Tuning a minibinder against a BLUF domain-containing protein

The starting design is a helical minibinder of 74 residues. It sits with its second and fourth helices against a BLUF domain-containing protein from Flammeovirga, covering a site made of target helices and a loop between them. All structures and binding effects described here are computed predictions, not measurements.

Target sequence: MISSYIYSSQTNNEIEVESLRDIQTIAKRENLAHGITGYLTYKKETFIQYIEGPEEDIKQLITNLHNDKRHNIIKSIHFPPKKERVFKDWSMRYIEYDELIEIGFHELLETVFFTVGNKIFDEEQVIQKLNNMLEKIAVTQKNMK

Starting binder sequence: MSFEERFKEKFGKYLTEDSLDIYLIMIDKAGFDDKAKEELFRKLEKFSENNELTPKDMYEIIEKEYEEFKKENQ

Here is the predicted structure of the unmutated complex.
């Protein structure tokens, strides 16, 4: 079974391109070592990251993310366990923020973050919508090469 | 047209279909009767006359209407 997690976080200051590249390089290496796949995007002091992999490795990475003083996690979602990965080929894919806006992912994710945990929230249906969009992202990213 | 079709037609200029589907799921889960659905629709229309309707605005208006509906039906 695959554990997965998506979050939005805010940094204290705008991150420079060189620093972002270093973050991605380190994430690729660490994720590969722990069987973690996913993607990362950044714009205007906001990270959005999706990660998936073995449960214990995902738990440890989530702990490390919460302890990272370079940002503060604002909203997050743990997905129900999955049989298969969404981003099989990427230890950490960087996706341009504007590409996610173009396909409507940013708006959908924001909507889900507002509704998660609310009394009138149908978690199963809402999570399925989010999973469908994650599949769209994976397909789109494959076709860009 | 069904409530869902009217909802998407009216608010599709502000939000994507995927986001509107989330709010329709929320409206269905809330259990609004037809009167409450029409009242909600009117409140959203009125808000959108002078504002660009955001995901946050849609969420807050629906939640507020649910709390009023819940009080009236207890």
């Amino acid at each position: 079974m695959i554990s997965s997690y998506i979050y939005s976080s805010q940094t204290n200051n705008e991150i420079e391109v060189e620093s972002l590249r270093d973050i991605q390089t380190i994430a690729k290496r660490e994720n590969l070592a722990h069987g973690i796949t996913g993607y990362l995007t950044y714009k205007k002091e906001t990270f959005i990251q999706y990660i998936e992999g073995p449960e214990e490795d995902i738990k440890q990475l989530i702990t490390n993310l919460h302890n990272d003083k370079r940002h503060n996690i604002i909203k997050s979602i743990h997905f129900p366990p999955k049989k298969e990965r969404v981003f099989k080929d990427w230890s950490m894919r960087y996706i341009e923020y504007d590409e996610l806006i173009e396909i409507g992912f940013h708006e959908l994710l924001e909507t889900v973050f507002f509704t998660v945990g609310n009394k009138i929230f149908d978690e199963e249906q809402v999570i399925q919508k989010l999973n469908n969009m994650l599949e769209k992202i994976a397909v789109t990213q494959k076709n860009m090469k | 047209m069904s409530f869902e079709e009217r909802f998407k037609e009216k608010f599709g200029k502000y939000l994507t279909e995927d986001s509107l589907d989330i709010y329709l799921i929320m409206i269905d889960k809330a259990g609004f009767d037809d009167k409450a659905k029409e009242e909600l629709f009117r409140k959203l229309e009125k808000f959108s006359e002078n504002n660009e309707l955001t995901p946050k605005d849609m969420y807050e208006i629906i939640e507020k209407e649910y709390e009023e509906f819940k009080k009236e039906n207890q």

At one end of the site, binder Leu15, Thr16 and Ser19 gather around target Glu107. Along helix 2, binder Asp18 and Asp21 form salt bridges with target Lys129, Ile22 and Tyr23 rest on target Thr111, and Met26, Lys29 and Ala30 reach target Ile120. Helix 4 lies along target Glu110, Phe114, Asn118 and Ile120. Each trial makes substitutions in the template, the best design so far, and is compared with it.

1. Q: Binder Asp34, in helix 3, has no lasting contact with the target. If Asp34Gly goes in, is the modelled complex more or less stable?
A: About equally stable, and the template stays. Gly34 is also out of contact, although binder Ile22 now touches target Val112. A position away from the interface probably has little influence on it.

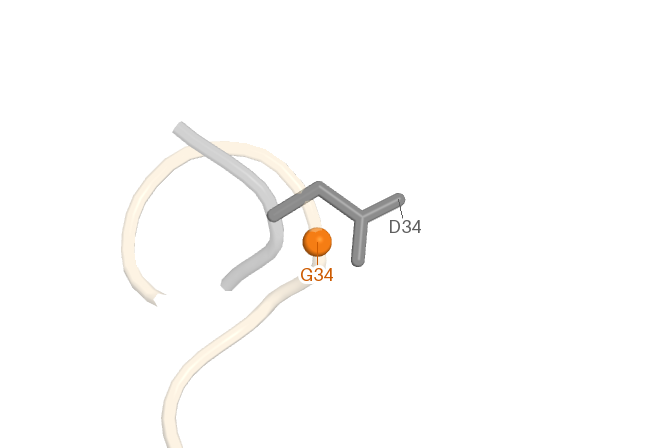
Asp34Gly, with no target residue near enough to draw; close-ups show the old side chain in gray, the new one in orange and target residues in blue. Here and below, any dashes link polar atoms that lie close in one sampled model; the discussion ignores those that don't recur across predictions.

2. Q: Binder Tyr23 rests on target Thr111, and binder Pro55 on target Glu110. Comparing Tyr23Trp/Pro55Arg with the template, which is predicted to bind more tightly?
A: The template, so it is kept. The variant cannot be placed reliably on the target. Both new side chains are larger and may crowd the helix surface, but neither can be singled out.

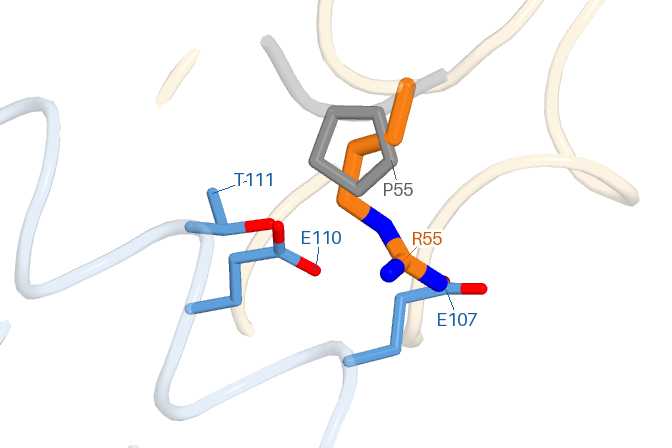
Pro55Arg, overlaid on the earlier design's pose, with target Glu107, Glu110 and Thr111.

3. Q: Binder Tyr23 contacts target Thr111, while binder Ile62 only grazes target Ile120. Is Tyr23Gln/Ile62Tyr predicted to be affinity-enhancing, affinity-reducing or neutral?
A: Affinity-reducing, and it is set aside. Gln23 still meets Thr111, as binder Pro55 now does, but Tyr62 finds no stable partner, and binder Ala30 and Tyr66 leave Ile120. Losing an aromatic ring at 23, or disturbing the cover over Ile120, could be responsible.

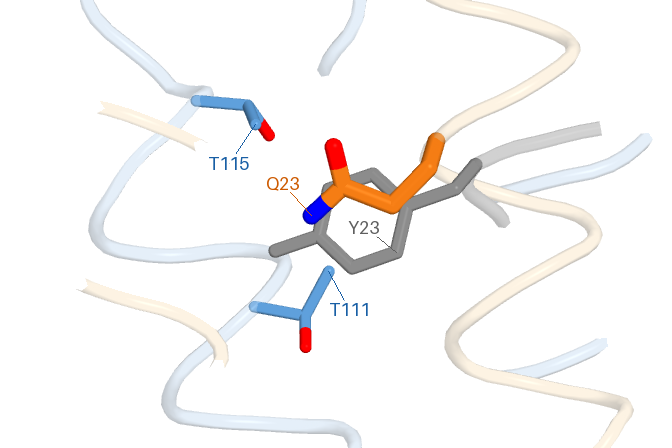
Tyr23Gln beside target Thr111 and Thr115.

4. Q: Binder Tyr23 lies against target Thr111, and binder Tyr66 against target Ile120. What happens to predicted binding with Tyr23Gln/Tyr66Ile?
A: It probably deteriorates sharply, and the template stands. No dependable binding geometry emerges. Trial 3 shares Tyr23Gln and suffers less, which suggests that the ring at 66 matters, though Tyr66Ile is not tested alone.

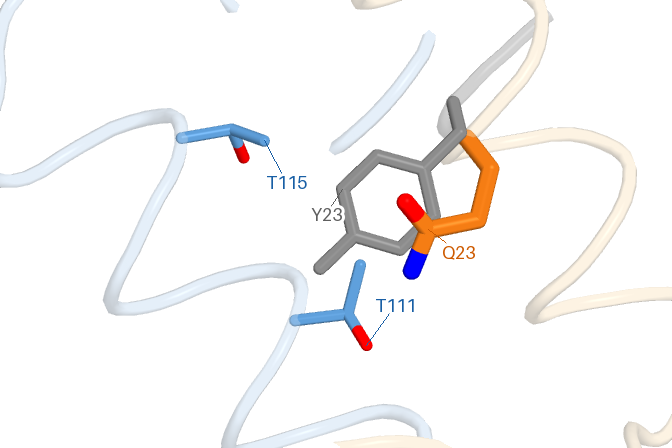
Tyr23Gln, with target Thr111 and Thr115 drawn.

5. Q: Binder Tyr23 touches target Thr111. Binder Tyr59 spans target Phe114, Thr115 and Asn118, hydrogen-bonding to the last. Is weaker binding predicted for Tyr23Asn/Tyr59Trp?
A: Yes, weaker binding is predicted, so neither substitution is kept. Asn23 only brushes Thr111, and Trp59 retains Phe114 alone, without the hydrogen bond. Binder Lys29 and Ala30 also leave target Ile120. Both new residues seem to fit less well, so the cost may be shared.

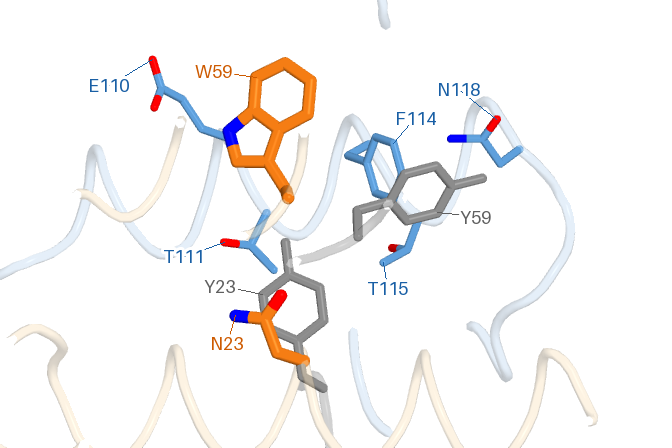
Tyr59Trp and Tyr23Asn with target Glu110, Thr111, Phe114, Thr115 and Asn118.

6. Q: Binder Lys29 leans on target Ile120, and binder Lys56 on target Phe114. With Lys29Arg/Lys56Trp, is the modelled complex more or less stable?
A: Less stable, and the template remains. The variant's position on the target is uncertain, so contacts offer no explanation. Arginine preserves the charge at 29, while tryptophan changes both charge and shape at 56, but their effects cannot be separated.

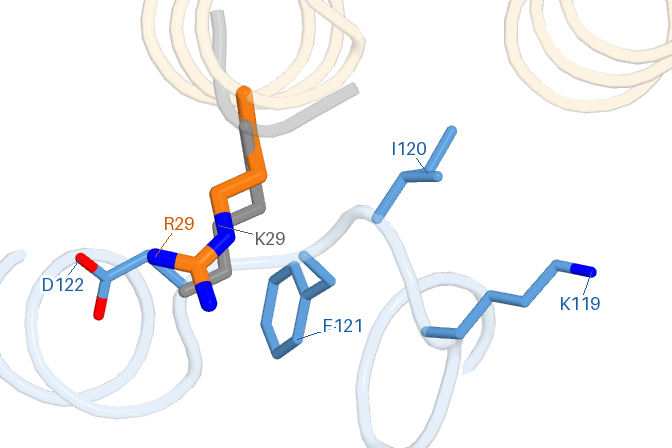
Lys29Arg near target Lys119, Ile120, Phe121 and Asp122.

7. Q: Binder Asp18 forms a salt bridge with target Lys129, and binder Lys56 contacts target Phe114. Which is predicted to bind more tightly, Asp18Lys/Lys56Ala or the template?
A: The template, by a wide margin, and it is retained. The variant has no trustworthy docked arrangement. Lys18 would put a positive charge next to Lys129, and Ala56 may be too short to reach Phe114. Either could contribute.

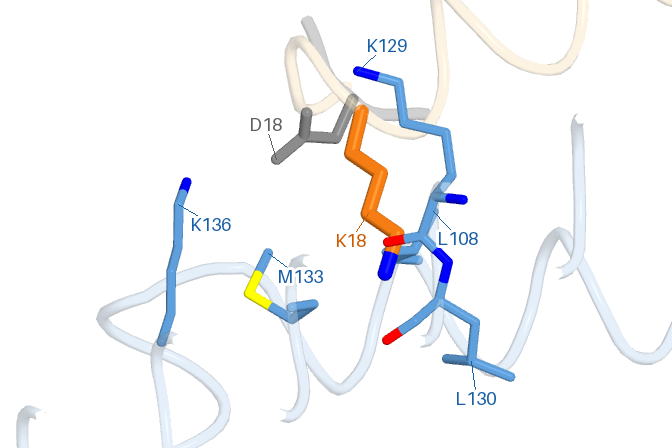
Asp18Lys, overlaid on the earlier design's pose, with target Leu108, Lys129, Leu130, Met133 and Lys136.

8. Q: Binder Ile22 sits among target Leu108, Thr111, Val126 and Lys129, and binder Tyr23 touches Thr111. Does the prediction class Ile22Val/Tyr23Phe as affinity-enhancing, affinity-reducing or neutral?
A: Affinity-enhancing, and this variant becomes the template. Val22 keeps Thr111 and Val126, and Phe23 keeps Thr111. Binder Ser19 now nestles against Thr111, and binder Ile25 against Val126. Removing a methyl group and a hydroxyl may let helix 2 settle more snugly, though the credit belongs to the pair.

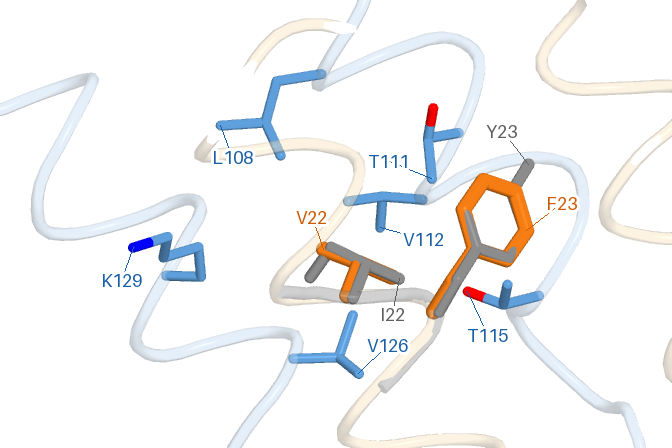
Ile22Val and Tyr23Phe with target Leu108, Thr111, Val112, Thr115, Val126 and Lys129.

9. Q: Binder Met26, in helix 2, contacts target Ile120. What happens to predicted binding when the binder carries Met26Pro?
A: It probably improves greatly, and Pro26 joins the template. The proline touches both Ile120 and target Phe121. Binder Val22 and Phe23 gain target Thr115, and Phe23 also reaches Phe121, while binder Lys29 and Ala30 leave Ile120. Proline often disrupts helices, but here its compact ring, perhaps with a small bend in the backbone, seems to bring nonpolar surfaces together.

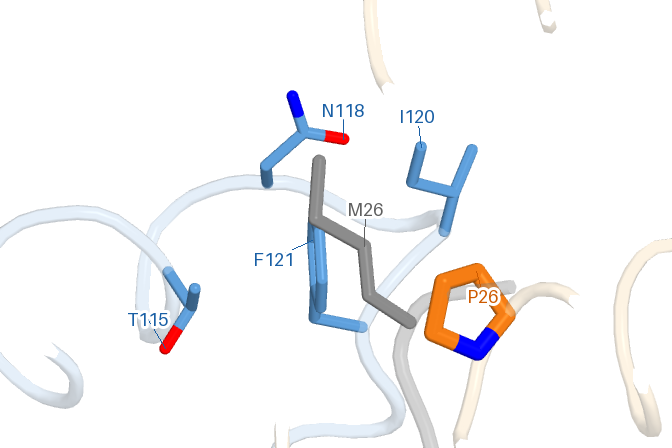
Met26Pro with target Thr115, Asn118, Ile120 and Phe121.

10. Q: Binder Glu63, in helix 4, hydrogen-bonds to target Asn118. Is Glu63Pro expected to bind less well than the template?
A: Yes, much weaker binding is expected, and Glu63 stays. Pro63 touches target Phe114 and Ile120, but its side chain cannot make the hydrogen bond. Farther away, binder Ser19 loses its hydrogen bond to target Thr111, and binder Ile25 leaves target Phe121. These distant shifts suggest that proline distorts helix 4 and alters how the whole binder sits.

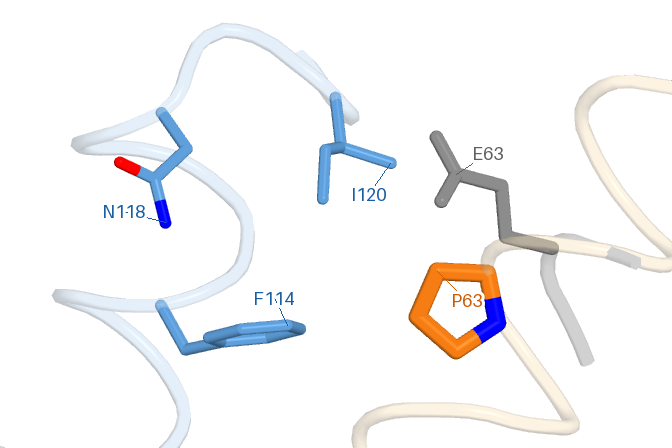
Glu63Pro with target Phe114, Asn118 and Ile120.

11. Q: Binder Lys56 lies against target Phe114. If Lys56Val goes in, is the modelled complex more or less stable?
A: Less stable, so Lys56 stays. Val56 still touches Phe114, but neighboring binder Pro55 loses target Thr111. Lysine's long, flexible chain may cover the ring better, and valine is less suited to a helix.

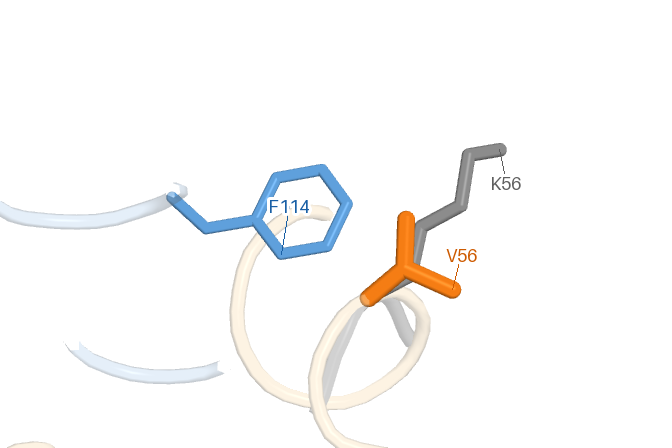
Lys56Val beside target Phe114.

12. Q: Binder Leu15, in a loop, rests against target Glu107. Comparing Leu15Arg with the template, which is expected to bind more tightly?
A: The template, which is kept. Arg15 does form a salt bridge with Glu107, but binder Ser19 loses its hydrogen bond to that glutamate, and binder Phe23 leaves target Thr115. The new charge pair apparently fails to repay the interactions it displaces.

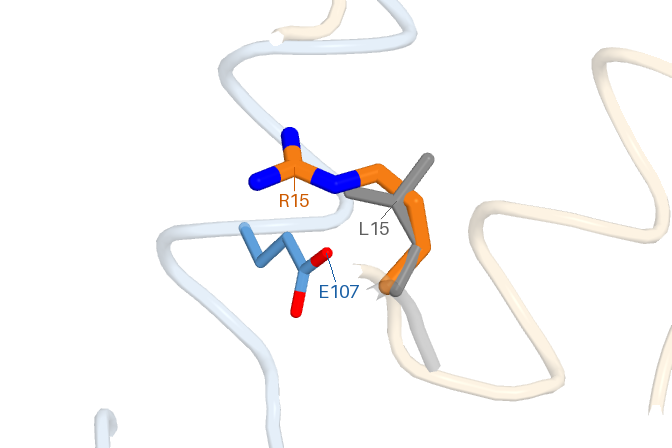
Leu15Arg beside target Glu107.

13. Q: Binder Ser19 hydrogen-bonds to target Glu107 and Thr111, and binder Lys56 touches target Phe114. Is Ser19Val/Lys56Arg predicted to be affinity-enhancing, affinity-reducing or neutral?
A: Affinity-reducing, and it is not adopted. Val19 contacts Glu107, Thr111 and target Leu108 but has no hydroxyl for hydrogen bonding. Binder Leu15 and Thr16 lose their close fit against Glu107. Since Arg56 keeps Phe114, position 19 is the likelier cause, though it is not isolated.

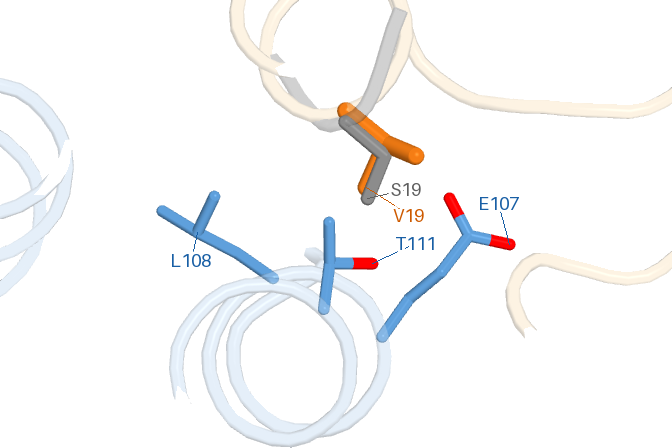
Ser19Val with target Glu107, Leu108 and Thr111.

14. Q: Binder Val22 now sits against target Thr111, Thr115 and Lys129. What happens to predicted binding with Val22Leu?
A: It probably deteriorates severely, and Val22 remains. Leu22 keeps Thr111 and Lys129 and reaches target Leu108 and Val126, but gives up Thr115. Binder Tyr59 also loses Thr115, and binder Ile25 loses target Phe121. The longer side chain, with contacts like those of the original isoleucine, may prop the interface open.

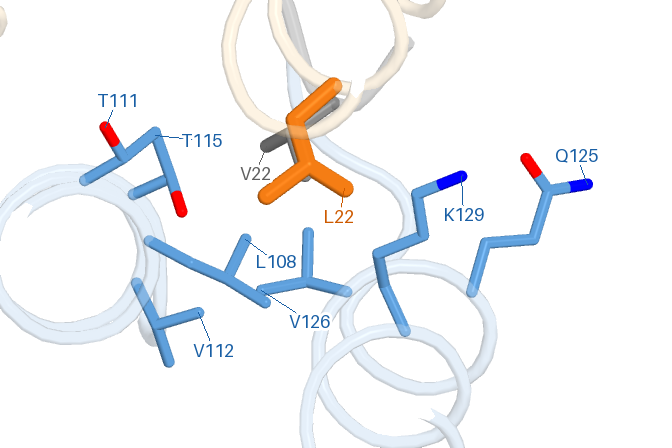
Val22Leu with target Leu108, Thr111, Val112, Thr115, Gln125, Val126 and Lys129.

15. Q: Binder Leu15 touches target Glu107, and binder Phe23 covers target Thr111, Thr115 and Phe121. Is weaker binding predicted for Leu15Lys/Phe23Leu?
A: Yes, far weaker binding is predicted, and the template holds. Lys15 meets Glu107 without forming a salt bridge, and Leu23 reaches only Thr111. Binder Ser19 loses its hydrogen bond to Glu107, and binder Pro55 leaves target Glu110 and Thr111. The disturbance seen with Arg15 may be combining with the loss of a broad ring.

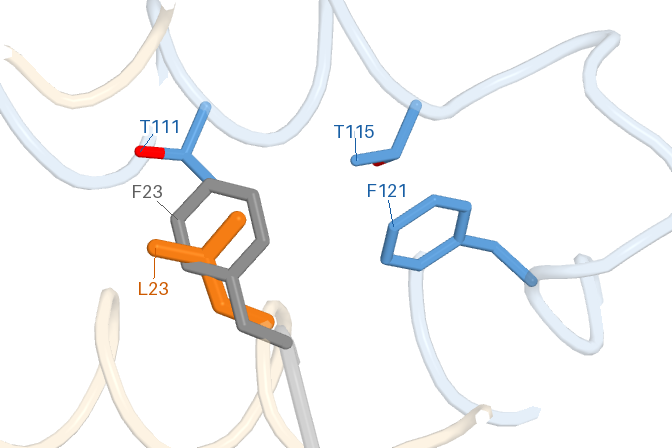
Phe23Leu with target Thr111, Thr115 and Phe121.

16. Q: Binder Glu63 makes a hydrogen bond with target Asn118. With Glu63Asp, is the modelled complex more or less stable?
A: About equally stable, and the template keeps Glu63. Asp63 makes the same hydrogen bond, so a shorter acid seems sufficient. The template's salt bridge between binder Lys29 and target Asp122 disappears without evident cost.

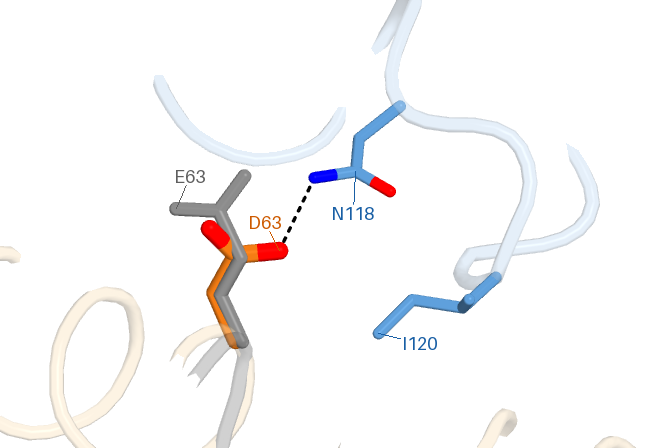
Glu63Asp with target Asn118 and Ile120.

17. Q: Binder Phe23 lies across target Thr111, Thr115 and Phe121. Which is predicted to bind more tightly, Phe23Tyr or the template?
A: The template, so Phe23 stays. Tyr23 hydrogen-bonds to Thr111 and keeps Phe121 but loses Thr115, and the salt bridge from binder Lys29 to target Asp122 also goes. The hydroxyl probably spoils the ring's fit by more than its bond repays. This supports a role for Tyr23Phe in trial 8, although the template has since changed.

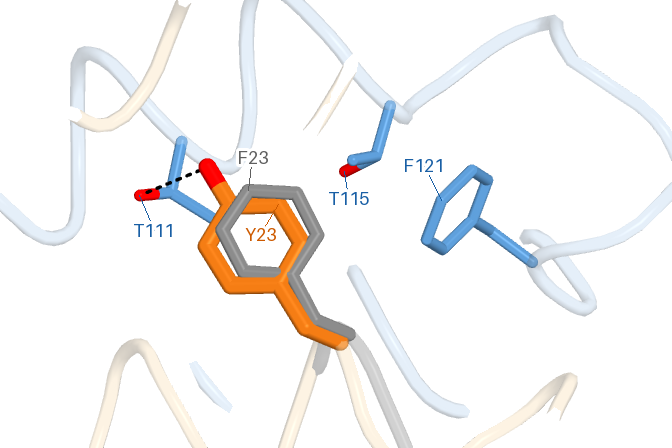
Phe23Tyr with target Thr111, Thr115 and Phe121.

18. Q: The ring of binder Phe23 contacts target Thr111, Thr115 and Phe121. Does the prediction class Phe23Ala as affinity-enhancing, affinity-reducing or neutral?
A: Affinity-reducing, and the template is unchanged. Ala23 makes no lasting contact with the target. Binder Val22 trades Thr115 for Phe121, and binder Tyr59 gains a hydrogen bond to Thr111, but these adjustments apparently cannot replace the ring.

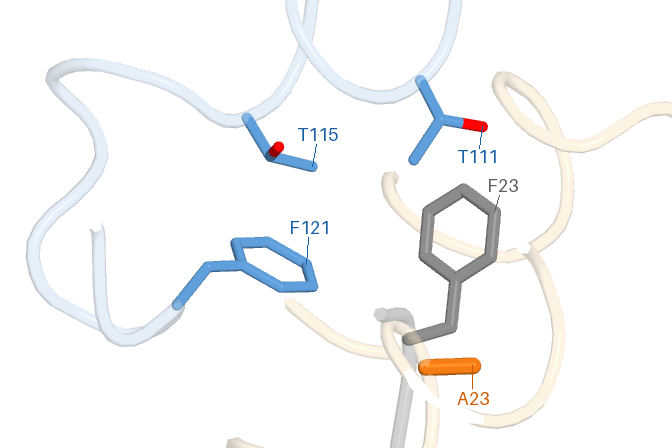
Phe23Ala with target Thr111, Thr115 and Phe121.

19. Q: Binder Tyr66 rests on target Ile120. What happens to predicted binding when the binder carries Tyr66Phe?
A: It probably stays level, and Tyr66 is retained. Phe66 keeps the contact with Ile120, suggesting that the hydroxyl is dispensable. The salt bridge between binder Lys29 and target Asp122 again vanishes with little effect.

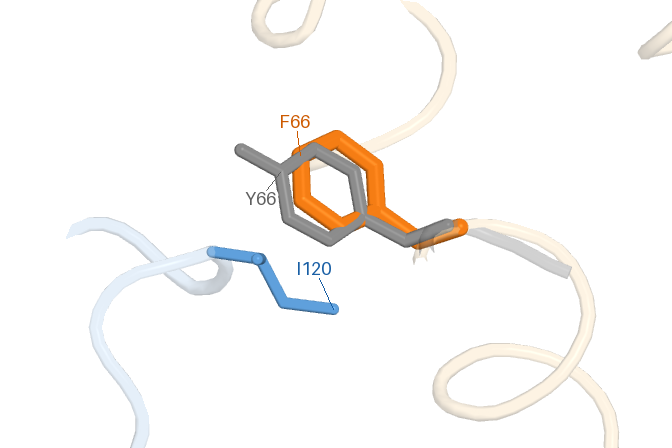
Tyr66Phe beside target Ile120.

The best design overall is the template from trial 9, carrying Ile22Val/Tyr23Phe/Met26Pro. It is predicted to bind far better than the starting design, and its interface is modelled with confidence.

Final binder sequence: MSFEERFKEKFGKYLTEDSLDVFLIPIDKAGFDDKAKEELFRKLEKFSENNELTPKDMYEIIEKEYEEFKKENQ

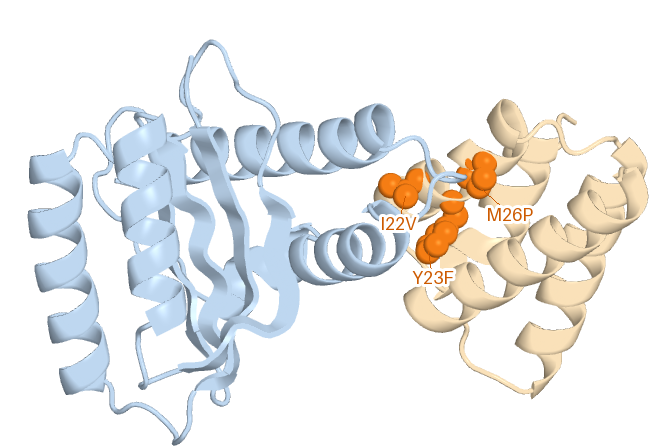
The whole final complex, with the target in pale blue, the binder in pale orange and the side chains that differ from the start as orange spheres.

The predictions favor a close, nonpolar fit between binder helix 2 and target Thr111, Thr115, Ile120 and Phe121. That means a compact valine at binder position 22, phenylalanine at 23 and proline at 26, with Ile25 reaching target Phe121 and Val126. On helix 4, they favor keeping binder Lys56 and Tyr59 over target Phe114, an acid of either length at 63 for target Asn118, and tyrosine or phenylalanine at 66 for Ile120.

Around this core, the favored design keeps binder Leu15, Thr16 and a hydrogen-bonding Ser19 at target Glu107, with Asp18 and Asp21 facing target Lys129. The evidence for Asp18, Ser19 and Tyr59 comes from paired substitutions and is less certain.

The predictions argue against leucine at binder position 22, a smaller or hydroxyl-bearing side chain at 23, arginine at 15, valine at 56 and proline at 63. They also give no reason to add a salt bridge or hydrogen bond if it unsettles the fit around it.